Researcher: The target is DNA polymerase III subunit beta from a Rhodospirillales bacterium, possibly just one domain of it: MHRNDVIHALREHTADIQDFGALSMNLFGSVAHDEAGHDSDIDLFIDYAPDGEFTVIELLQLKRYLADVLGTEVDLTTRDGLHPLLRDEIIQSAVKVF

The starting binder is an antibody Fv: VH: EVQLVESGGGLIQPGGSLRLSCAASGFTIEDVSMSWVRQAPGKGLEWVSVIHWDDQTRYADSVKGRFTISRDNSKNTLYLQMSSLRAEDTAVYYCARIKRFIFDYWGQGTMVTVSS VL: DIQMTQSPFTLSASVGDRVTITCRASQSTFTPLNWYQQKPGKAPKLLIYATMFNASGVPSRFSGSESGTDFTLTISSLQPEDFATYYCQQRPPYSYTFGQGTKVEIK

Here is the predicted structure of the unmutated complex.
Amino acid sequence: MHRNDVIHALREHTADIQDFGALSMNLFGSVAHDEAGHDSDIDLFIDYAPDGEFTVIELLQLKRYLADVLGTEVDLTTRDGLHPLLRDEIIQSAVKVF
Amino acid sequence: EVQLVESGGGLIQPGGSLRLSCAASGFTIEDVSMSWVRQAPGKGLEWVSVIHWDDQTRYADSVKGRFTISRDNSKNTLYLQMSSLRAEDTAVYYCARIKRFIFDYWGQGTMVTVSS
Amino acid sequence: DIQMTQSPFTLSASVGDRVTITCRASQSTFTPLNWYQQKPGKAPKLLIYATMFNASGVPSRFSGSESGTDFTLTISSLQPEDFATYYCQQRPPYSYTFGQGTKVEIK
């Protein structure tokens, strides 16, 4: 999938994604920069509500939801779950979905 | 403390119209998704419609174009406007709250009978 | 377009029996499934969410699992209060489709 196809699909499901407790969604990695090969993973990170209602269970469920939306498995993490050495670079270059 | 109370059911002739109401207490319906689910006598559960907290709506194919889900946030009340009613619409209609795609609270239902 | 086929339609069992109920999806999905219990004249009650997690207050004799296109609800040792009808429920990004139901009756 091309970057714009991924963004359009995700935006159509914003309300459902927010129901999991995701406050934002960001695309990064090779798909975000239109450098993806056919087998490239879709890399996403989110911000979530700090109220304690977003847990690893919600993250797993959201990952599975997005896999069906996009027709392929996704790499989903949180902002604070990004690799510390790469976090600032990823955030600076990520494409905001919402 | 969460309660959902349906009303507005009754006997109606085919082709008729009816509006169901669901009064919610113990939570604010504006903050969540709400749904109608029906069950024909002796039959299984059938999802009818959902309204999301951002007012987007979805409908089962069997009711599209005939039923409209809505809410009045000032009254904390969910509605189902039914028109062009058919015999196969005969059912108990449940109001339900949705959280994380789970029907976590249900009312006791209101009976709609579509018969000549 | 995912159809959920629930089996068996009716199941006769005795107290203490192990009971297994299956929902089969018409195609492979990533999406988990929910399970509900309904007693006569009552509204349904959530039993299992996200395929395998017991809802609050649900006894540990209830469990859920998945394998391929099959989702399974198991009652390890049936109790008198478990005689009821059980429904699986699909969720977004698909429709909120329910299985046809499995009525568990006293043998």
């Amino acid at each position: 999938m091309h970057r714009n196809d991924v963004i359009h699909a995700l935006r159509e499901h914003t309300a459902d994604i927010q129901d999991f407790g995701a406050l934002s969604m960001n695309l990064f990695g090779s798909v975000a920069h239109d450098e993806a090969g056919h087998d490239s993973d879709i890399d996403l990170f989110i911000d979530y509500a700090p109220d304690g209602e977003f847990t690893v269970i919600e993250l797993l469920q959201l990952k599975r939801y997005l896999a069906d939306v996009l027709g392929t498995e996704v790499d989903l993490t949180t902002r604070d779950g990004l690799h510390p050495l790469l976090r600032d670079e990823i955030i600076q270059s990520a494409v905001k979905v919402f | 403390e969460v309660q959902l109370v349906e009303s507005g059911g009754g006997l109606i002739q085919p082709g008729g119209s009816l509006r169901l109401s669901c009064a919610a207490s113990g939570f604010t319906i504006e903050d969540v998704s709400m749904s109608w689910v029906r069950q024909a006598p002796g039959k299984g559960l059938e999802w009818v419609s959902v309204i999301h907290w951002d007012d987007q709506t979805r409908y089962a194919d069997s009711v599209k174009g005939r039923f409209t889900i809505s809410r009045d946030n000032s009254k904390n009340t969910l509605y189902l406007q039914m028109s062009s009613l058919r015999a196969e619409d005969t059912a108990v209609y449940y109001c339900a709250r949705i959280k994380r795609f789970i029907f976590d609270y249900w009312g006791q239902g209101t009976m709609v009978t579509v018969s000549s | 377009d995912i159809q959920m086929t629930q089996s068996p339609f009716t199941l006769s069992a005795s107290v203490g029996d192990r009971v297994t109920i299956t929902c089969r999806a018409s195609q492979s999905t990533f999406t988990p499934l929910n399970w509900y219990q309904q007693k006569p004249g009552k509204a349904p009650k959530l039993l299992i969410y996200a395929t395998m997690f017991n809802a609050s207050g649900v006894p540990s004799r209830f469990s859920g699992s998945e394998s391929g296109t099959d989702f399974t609800l198991t009652i390890s040792s049936l109790q008198p209060e478990d005689f009821a009808t059980y429904y699986c429920q699909q969720r977004p990004p698909y429709s909120y489709t329910f299985g046809q139901g499995t009525k568990v009756e006293i043998k």

Where do they meet?

Modeller: The structures and every effect on binding here are computed predictions, not measurements. Binder residues are marked HC or LC, for heavy or light chain, and are numbered sequentially along each chain; unmarked residues are the target's.

The site is mostly helical and rich in acidic groups. The HC loops cover Ala15, Asp16, Gln18, Asp19 and Phe20 and reach Glu53 and Glu58. The LC loops lie along Ile57, Gln61, Arg64, Tyr65, Asp68 and Val69.

Researcher: The first step combines HC p.Trp53Tyr with LC p.Ala50Asn and p.Pro92Val. What happens?

Modeller: It is a poorer predicted binder than the start, which remains the current lead. HC Trp53 in CDR-H2 rests against Ala15 and Gln18 and hydrogen-bonds to Asp19. LC Ala50 contacts Gln61, while LC Pro92 grazes Asp16 and Tyr65. Tyrosine may cover the helix less well than tryptophan, but the variant has no reliable pose, and the edits cannot be separated.

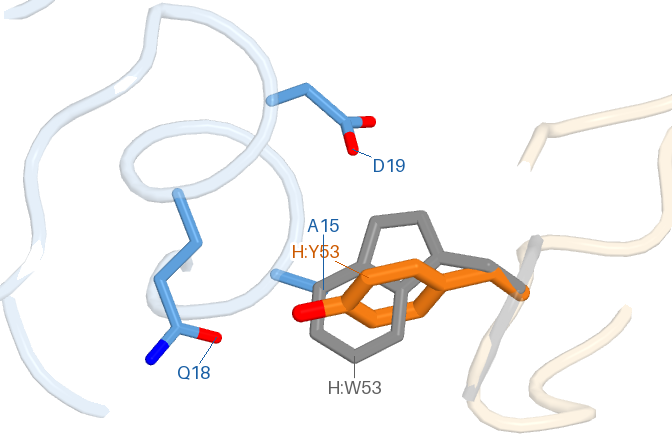
HC p.Trp53Tyr is overlaid on the earlier pose near Ala15, Gln18 and Asp19, with the old side chain gray, the new one orange and target residues blue. Here and below, any dashes link polar atoms that lie close in one sampled model; some don't hold up in repeat predictions, and the text doesn't count them.

Researcher: What about HC p.Trp53Lys with LC p.Phe30Ser and p.Tyr94Ser?

Modeller: Predicted affinity decreases, so the start stays. In CDR-L1, LC Phe30 lies against Arg64, Ala67, Asp68 and Glu73, and in CDR-L3, LC Tyr94 hydrogen-bonds to Asp68. Removing these rings along with HC Trp53 plausibly costs packing surface, though the new contacts are too uncertain to describe.

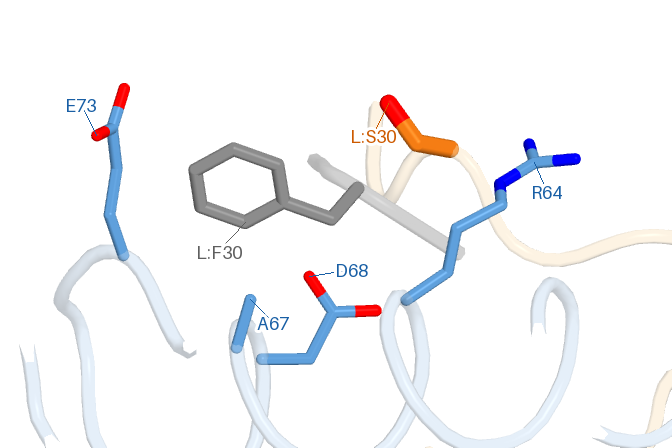
LC p.Phe30Ser is shown with Arg64, Ala67, Asp68 and Glu73.

Researcher: And HC p.Ser33Gln, p.Arg58Gln and p.Arg100Asn?

Modeller: That set comes out behind in the prediction and is dropped. HC Ser33 and HC Arg58 have little steady contact, but HC Arg100 in CDR-H3 forms a salt bridge with Glu58, leans on Phe20 and hydrogen-bonds to the backbone of Asp19 and Glu53. Short, neutral asparagine probably cannot replace that, although no dependable pose confirms it.

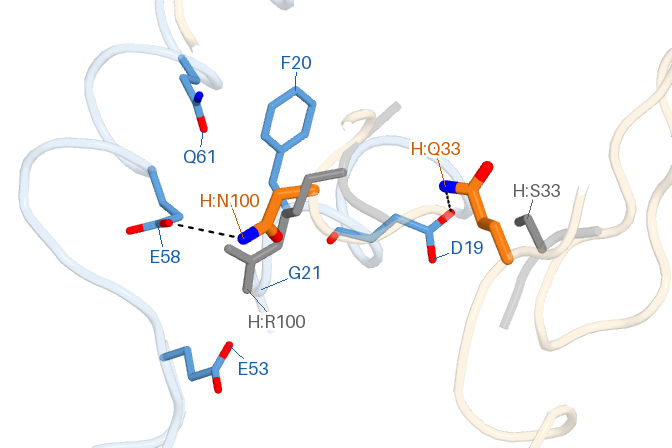
HC p.Arg100Asn and p.Ser33Gln appear with target residues including Asp19, Phe20, Glu53 and Glu58.

Researcher: How does HC p.Ser33Phe fare with LC p.Thr29Ser, p.Pro32Ala and p.Pro93Ser?

Modeller: It is predicted to bind better and becomes the current lead. Where serine only brushed Asp19, HC Phe33 in CDR-H1 spreads over Ala15, Asp16 and Asp19. LC Ser29 still skims Asp68. Replacing the prolines leaves LC Ala32 just touching Arg64, and LC Ser93 just touching Asp68 where proline also covered Tyr65 and Val69.

Elsewhere, LC Arg91 gains a salt bridge with Asp16 and LC Tyr94 meets His13, while HC Trp53 loses its hydrogen bond to Asp19 and LC Phe30 its backbone bond to Asp68. The added ring and freer loops may let the Fv settle differently, but no single edit can take the credit.

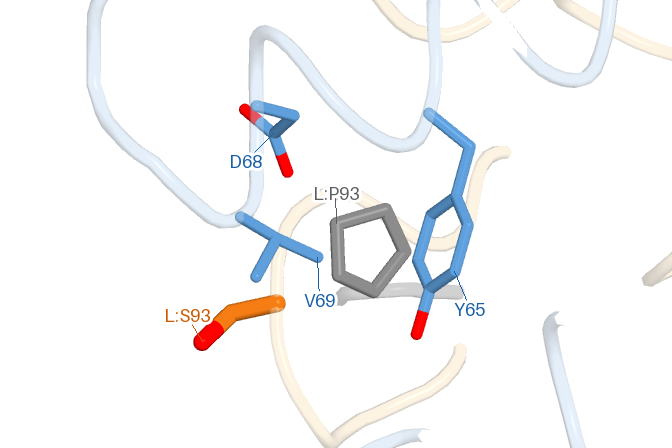
LC p.Pro93Ser is shown with Tyr65, Asp68 and Val69.

Researcher: What does HC p.Lys99Arg do in CDR-H3?

Modeller: Predicted affinity is essentially unchanged, and the current lead stands. Lysine grazes Asp19 and Glu53, whereas arginine forms a salt bridge with Glu53. That attraction may only repay the cost of stripping water from the charges.

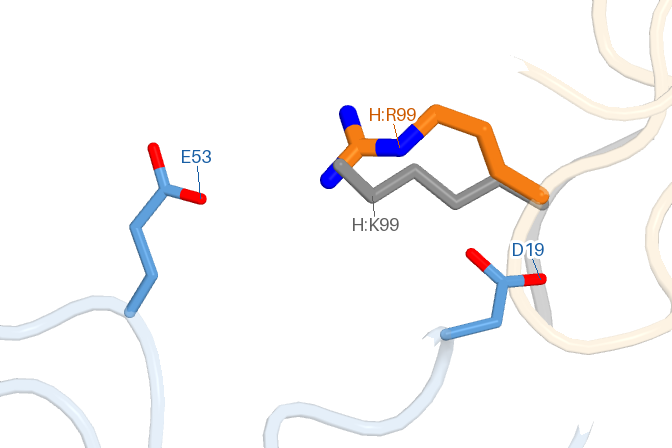
HC p.Lys99Arg appears beside Asp19 and Glu53.

Researcher: And LC p.Arg91Tyr, in CDR-L3?

Modeller: It is predicted to destabilize the complex greatly and is discarded. The arginine pairs with Asp16 and hydrogen-bonds to Tyr65. The variant cannot be placed with confidence, but this lone edit suggests that a bulky, neutral ring is a poor substitute for a positive charge facing Asp16.

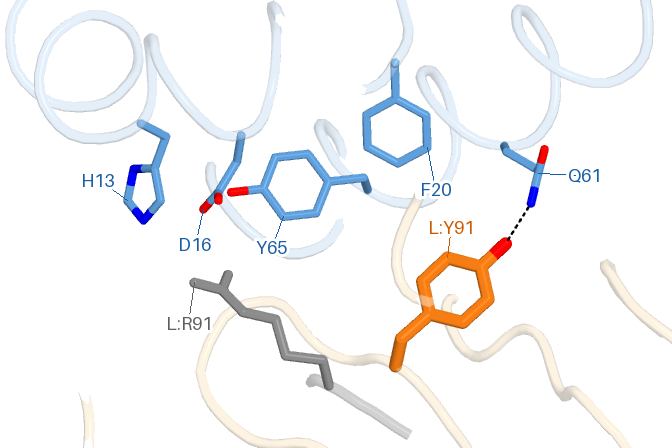
LC p.Arg91Tyr is shown among His13, Asp16, Phe20, Gln61 and Tyr65.

Researcher: What about LC p.Phe53Val, in CDR-L2?

Modeller: It comes out about level and is not kept. Phenylalanine sits against Ile57, which the smaller valine hardly reaches, so that hydrophobic contact seems to contribute little.

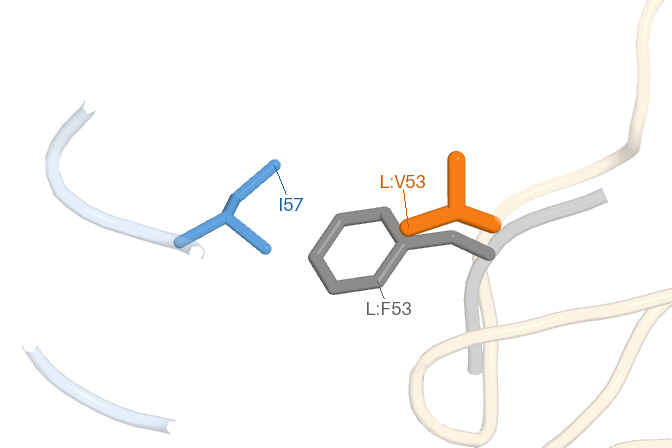
LC p.Phe53Val appears beside Ile57.

Researcher: And LC p.Phe53Tyr?

Modeller: Predicted binding again holds steady, so phenylalanine stays. Tyrosine preserves the contact with Ile57, and its hydroxyl gains no evident partner.

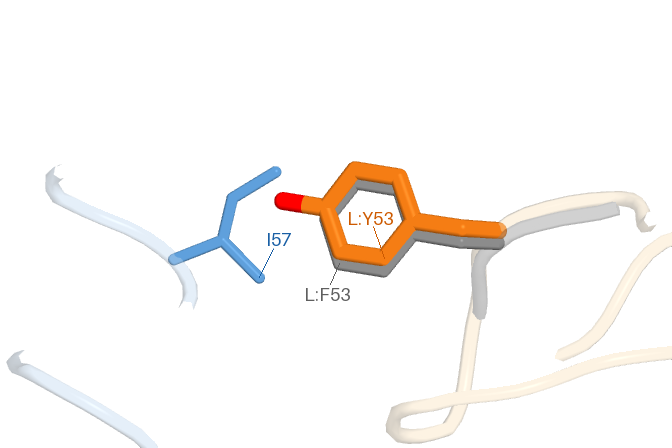
LC p.Phe53Tyr appears beside Ile57.

Researcher: What follows from LC p.Arg91Lys?

Modeller: Predicted affinity increases sharply, making this the current lead. Lysine keeps the salt bridge with Asp16 and lies against Tyr65, where arginine made a hydrogen bond. HC Gln56 and HC Arg58 now hydrogen-bond to the backbone of Glu12, and HC Arg100 shifts its packing from Glu58 to Glu53. Given the tyrosine result, I infer that the charge matters, and that lysine's smaller tip delivers it while letting both chains seat better.

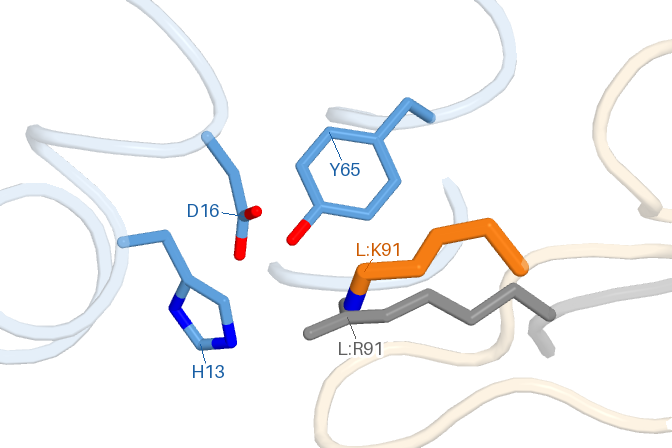
LC p.Arg91Lys is shown with His13, Asp16 and Tyr65.

Researcher: The next step joins HC p.Trp53Asn and p.Arg100Ser with LC p.Ser93Pro. How does it compare?

Modeller: It is a far poorer predicted binder and is set aside. In the current lead, HC Trp53 covers Ala15, Gln18 and Asp19, and HC Arg100 engages Asp19, Phe20, Glu53 and Glu58. LC Ser93 now hydrogen-bonds through its backbone to His13, Tyr65 and Asp68, and through its hydroxyl to Asp68. The smaller HC residues probably lose reach, and proline has neither an amide hydrogen nor a hydroxyl. Without a trustworthy pose, their shares are unknown.

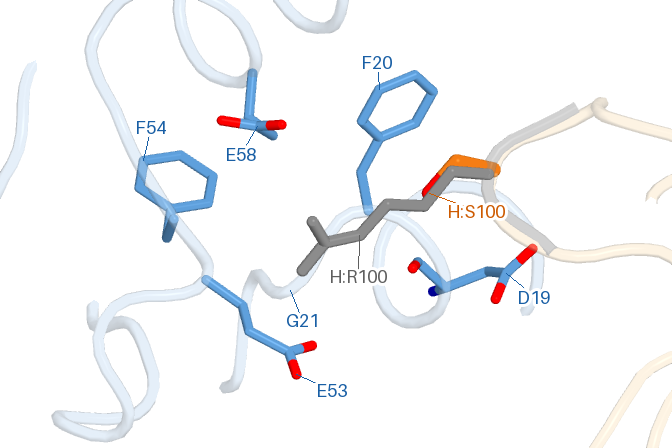
HC p.Arg100Ser is overlaid on the earlier pose near Asp19, Phe20, Glu53 and Glu58.

Researcher: What about LC p.Ala50Ser, in CDR-L2?

Modeller: The prediction hardly moves, and the edit is not adopted. Alanine lightly touches Ile57 and Gln61, and serine only Gln61. LC Ser93 gains a hydrogen bond to the Asp68 backbone, without evident benefit.

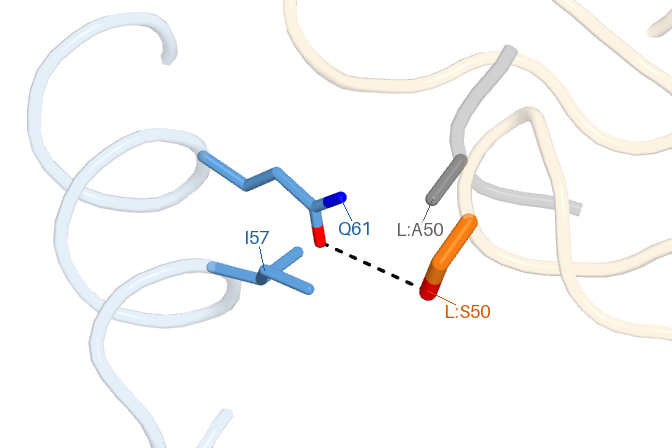
LC p.Ala50Ser is shown with Ile57 and Gln61.

Researcher: And HC p.Phe33Arg and p.Phe101Ala with LC p.Phe30Tyr and p.Pro92Tyr?

Modeller: The combination is predicted to bind much worse, so the current lead stays. It removes the HC Phe33 ring from Ala15, Asp16 and Asp19, and the HC Phe101 ring from Asp16, Phe20 and Tyr65. Beforehand, LC Phe30 holds Arg64 through its backbone and LC Pro92 skims Tyr65 and Asp68. Lost packing or new crowding could be responsible, but the variant's placement is unresolved.

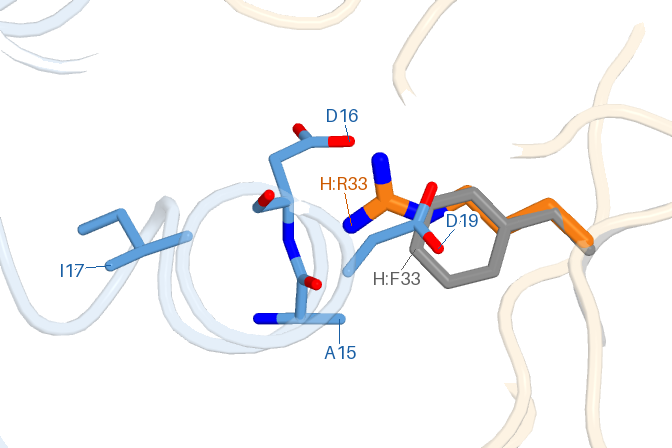
HC p.Phe33Arg is overlaid on the earlier pose near Ala15, Asp16, Ile17 and Asp19.

Researcher: What does HC p.Phe101Gly do alone?

Modeller: It comes out roughly even in the prediction and is not carried forward. The ring's packing gives way to a backbone hydrogen bond with Asp19. LC Thr31 gains contacts with Arg64 and Asp68, while the HC loses some with Glu12, Ala15 and Glu53. The interface appears to compensate, so losing this ring need not explain the previous step.

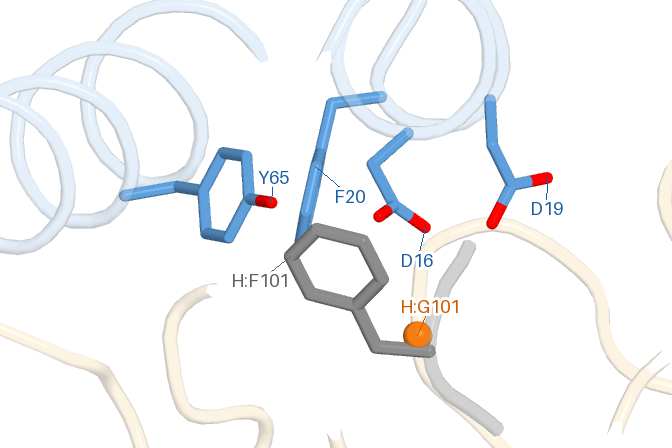
HC p.Phe101Gly appears with Asp16, Asp19, Phe20 and Tyr65.

Researcher: And HC p.Asp54Ile, in CDR-H2?

Modeller: Predicted affinity decreases, so aspartate stays. It only grazes Ala15, and isoleucine makes no lasting contact, which leaves the result unexplained. Perhaps aspartate supports the loop's turn beside HC Trp53.

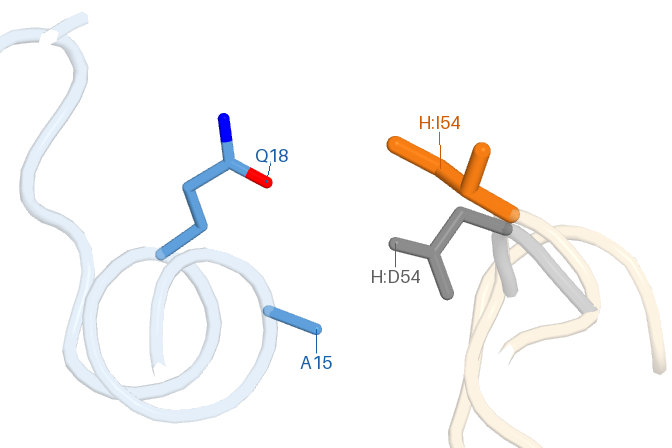
HC p.Asp54Ile is shown near Ala15 and Gln18.

Researcher: How about LC p.Phe30Gln, p.Thr31Phe and p.Ser93Ile?

Modeller: Predicted binding is about the same, and the current lead remains. LC Gln30 keeps the backbone bond to Arg64, which needs no ring. LC Phe31 extends threonine's contact with Tyr65 to Gln61 and Arg64. LC Ile93 retains the backbone bond to Tyr65 but trades serine's other hydrogen bonds for packing against Asp68 and Val69. The added surface may offset the polar losses.

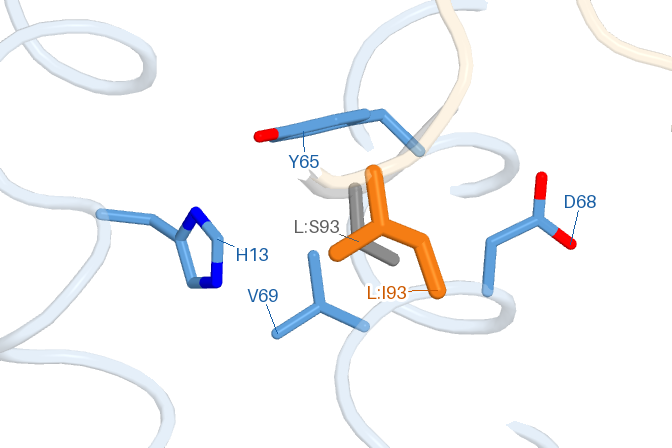
LC p.Ser93Ile appears with His13, Tyr65, Asp68 and Val69.

Researcher: What about HC p.Lys99Arg together with LC p.Ala50Leu and p.Pro92Ser?

Modeller: This comes out ahead in the prediction and becomes the current lead. HC Arg99 brushes Asp19 and LC Ser92 brushes Tyr65 and Asp68, as their predecessors did. LC Leu50 lightly touches Phe20, Glu58 and Gln61 rather than Ile57 and Gln61, and LC Ala32 gains a backbone hydrogen bond to Gln61. These small shifts explain little. The HC edit was neutral on an earlier lead, which hints at the LC edits or a joint effect.

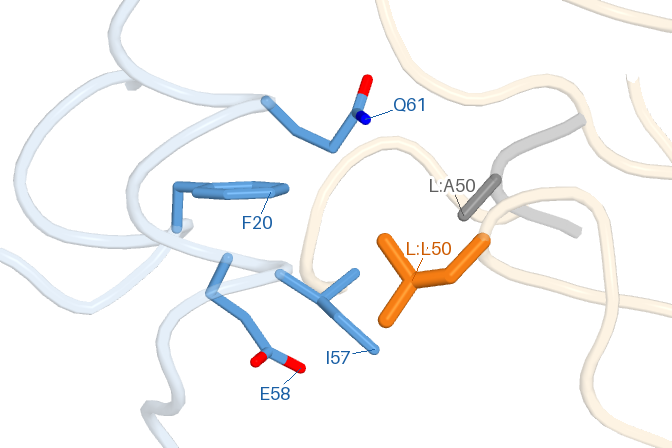
LC p.Ala50Leu is shown with Phe20, Ile57, Glu58 and Gln61.

Researcher: Which design is best overall?

Modeller: That one, a far better predicted binder than the start. It carries HC p.Ser33Phe and p.Lys99Arg, plus LC p.Thr29Ser, p.Pro32Ala, p.Ala50Leu, p.Arg91Lys, p.Pro92Ser and p.Pro93Ser.

Its sequence is: VH: EVQLVESGGGLIQPGGSLRLSCAASGFTIEDVFMSWVRQAPGKGLEWVSVIHWDDQTRYADSVKGRFTISRDNSKNTLYLQMSSLRAEDTAVYYCARIRRFIFDYWGQGTMVTVSS VL: DIQMTQSPFTLSASVGDRVTITCRASQSSFTALNWYQQKPGKAPKLLIYLTMFNASGVPSRFSGSESGTDFTLTISSLQPEDFATYYCQQKSSYSYTFGQGTKVEIK

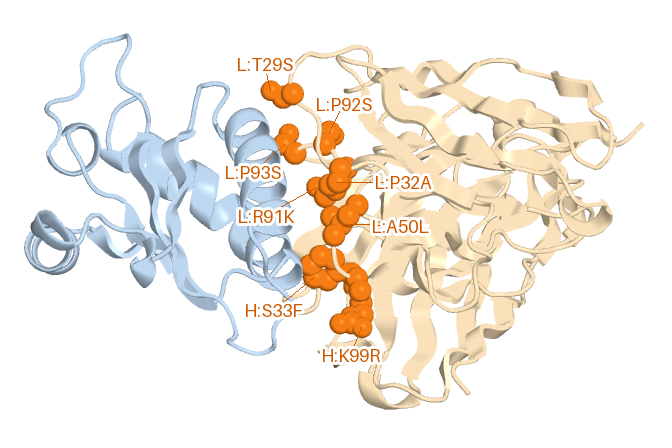
The whole final complex shows the target in pale blue and the binder in pale orange, with side chains that differ from the start as orange spheres.

Researcher: So what does this target want from a binder?

Modeller: Most clearly, the predictions favor a positive charge at LC position 91 facing Asp16, with lysine well ahead of arginine. On the evidence of grouped edits, they also favor HC Phe33 and HC Trp53 as rings over Ala15 and Asp19, the long HC Arg100 reaching Phe20 and Glu53, and small residues in place of proline at LC positions 32, 92 and 93, where the loops can hydrogen-bond to Gln61, Tyr65 and Asp68. LC position 53 and HC position 101 tolerate smaller residues.

They disfavor tyrosine at LC position 91, isoleucine at HC position 54, and stripping several large contact residues at once. An extra salt bridge or hydrogen bond does not by itself ensure higher predicted affinity.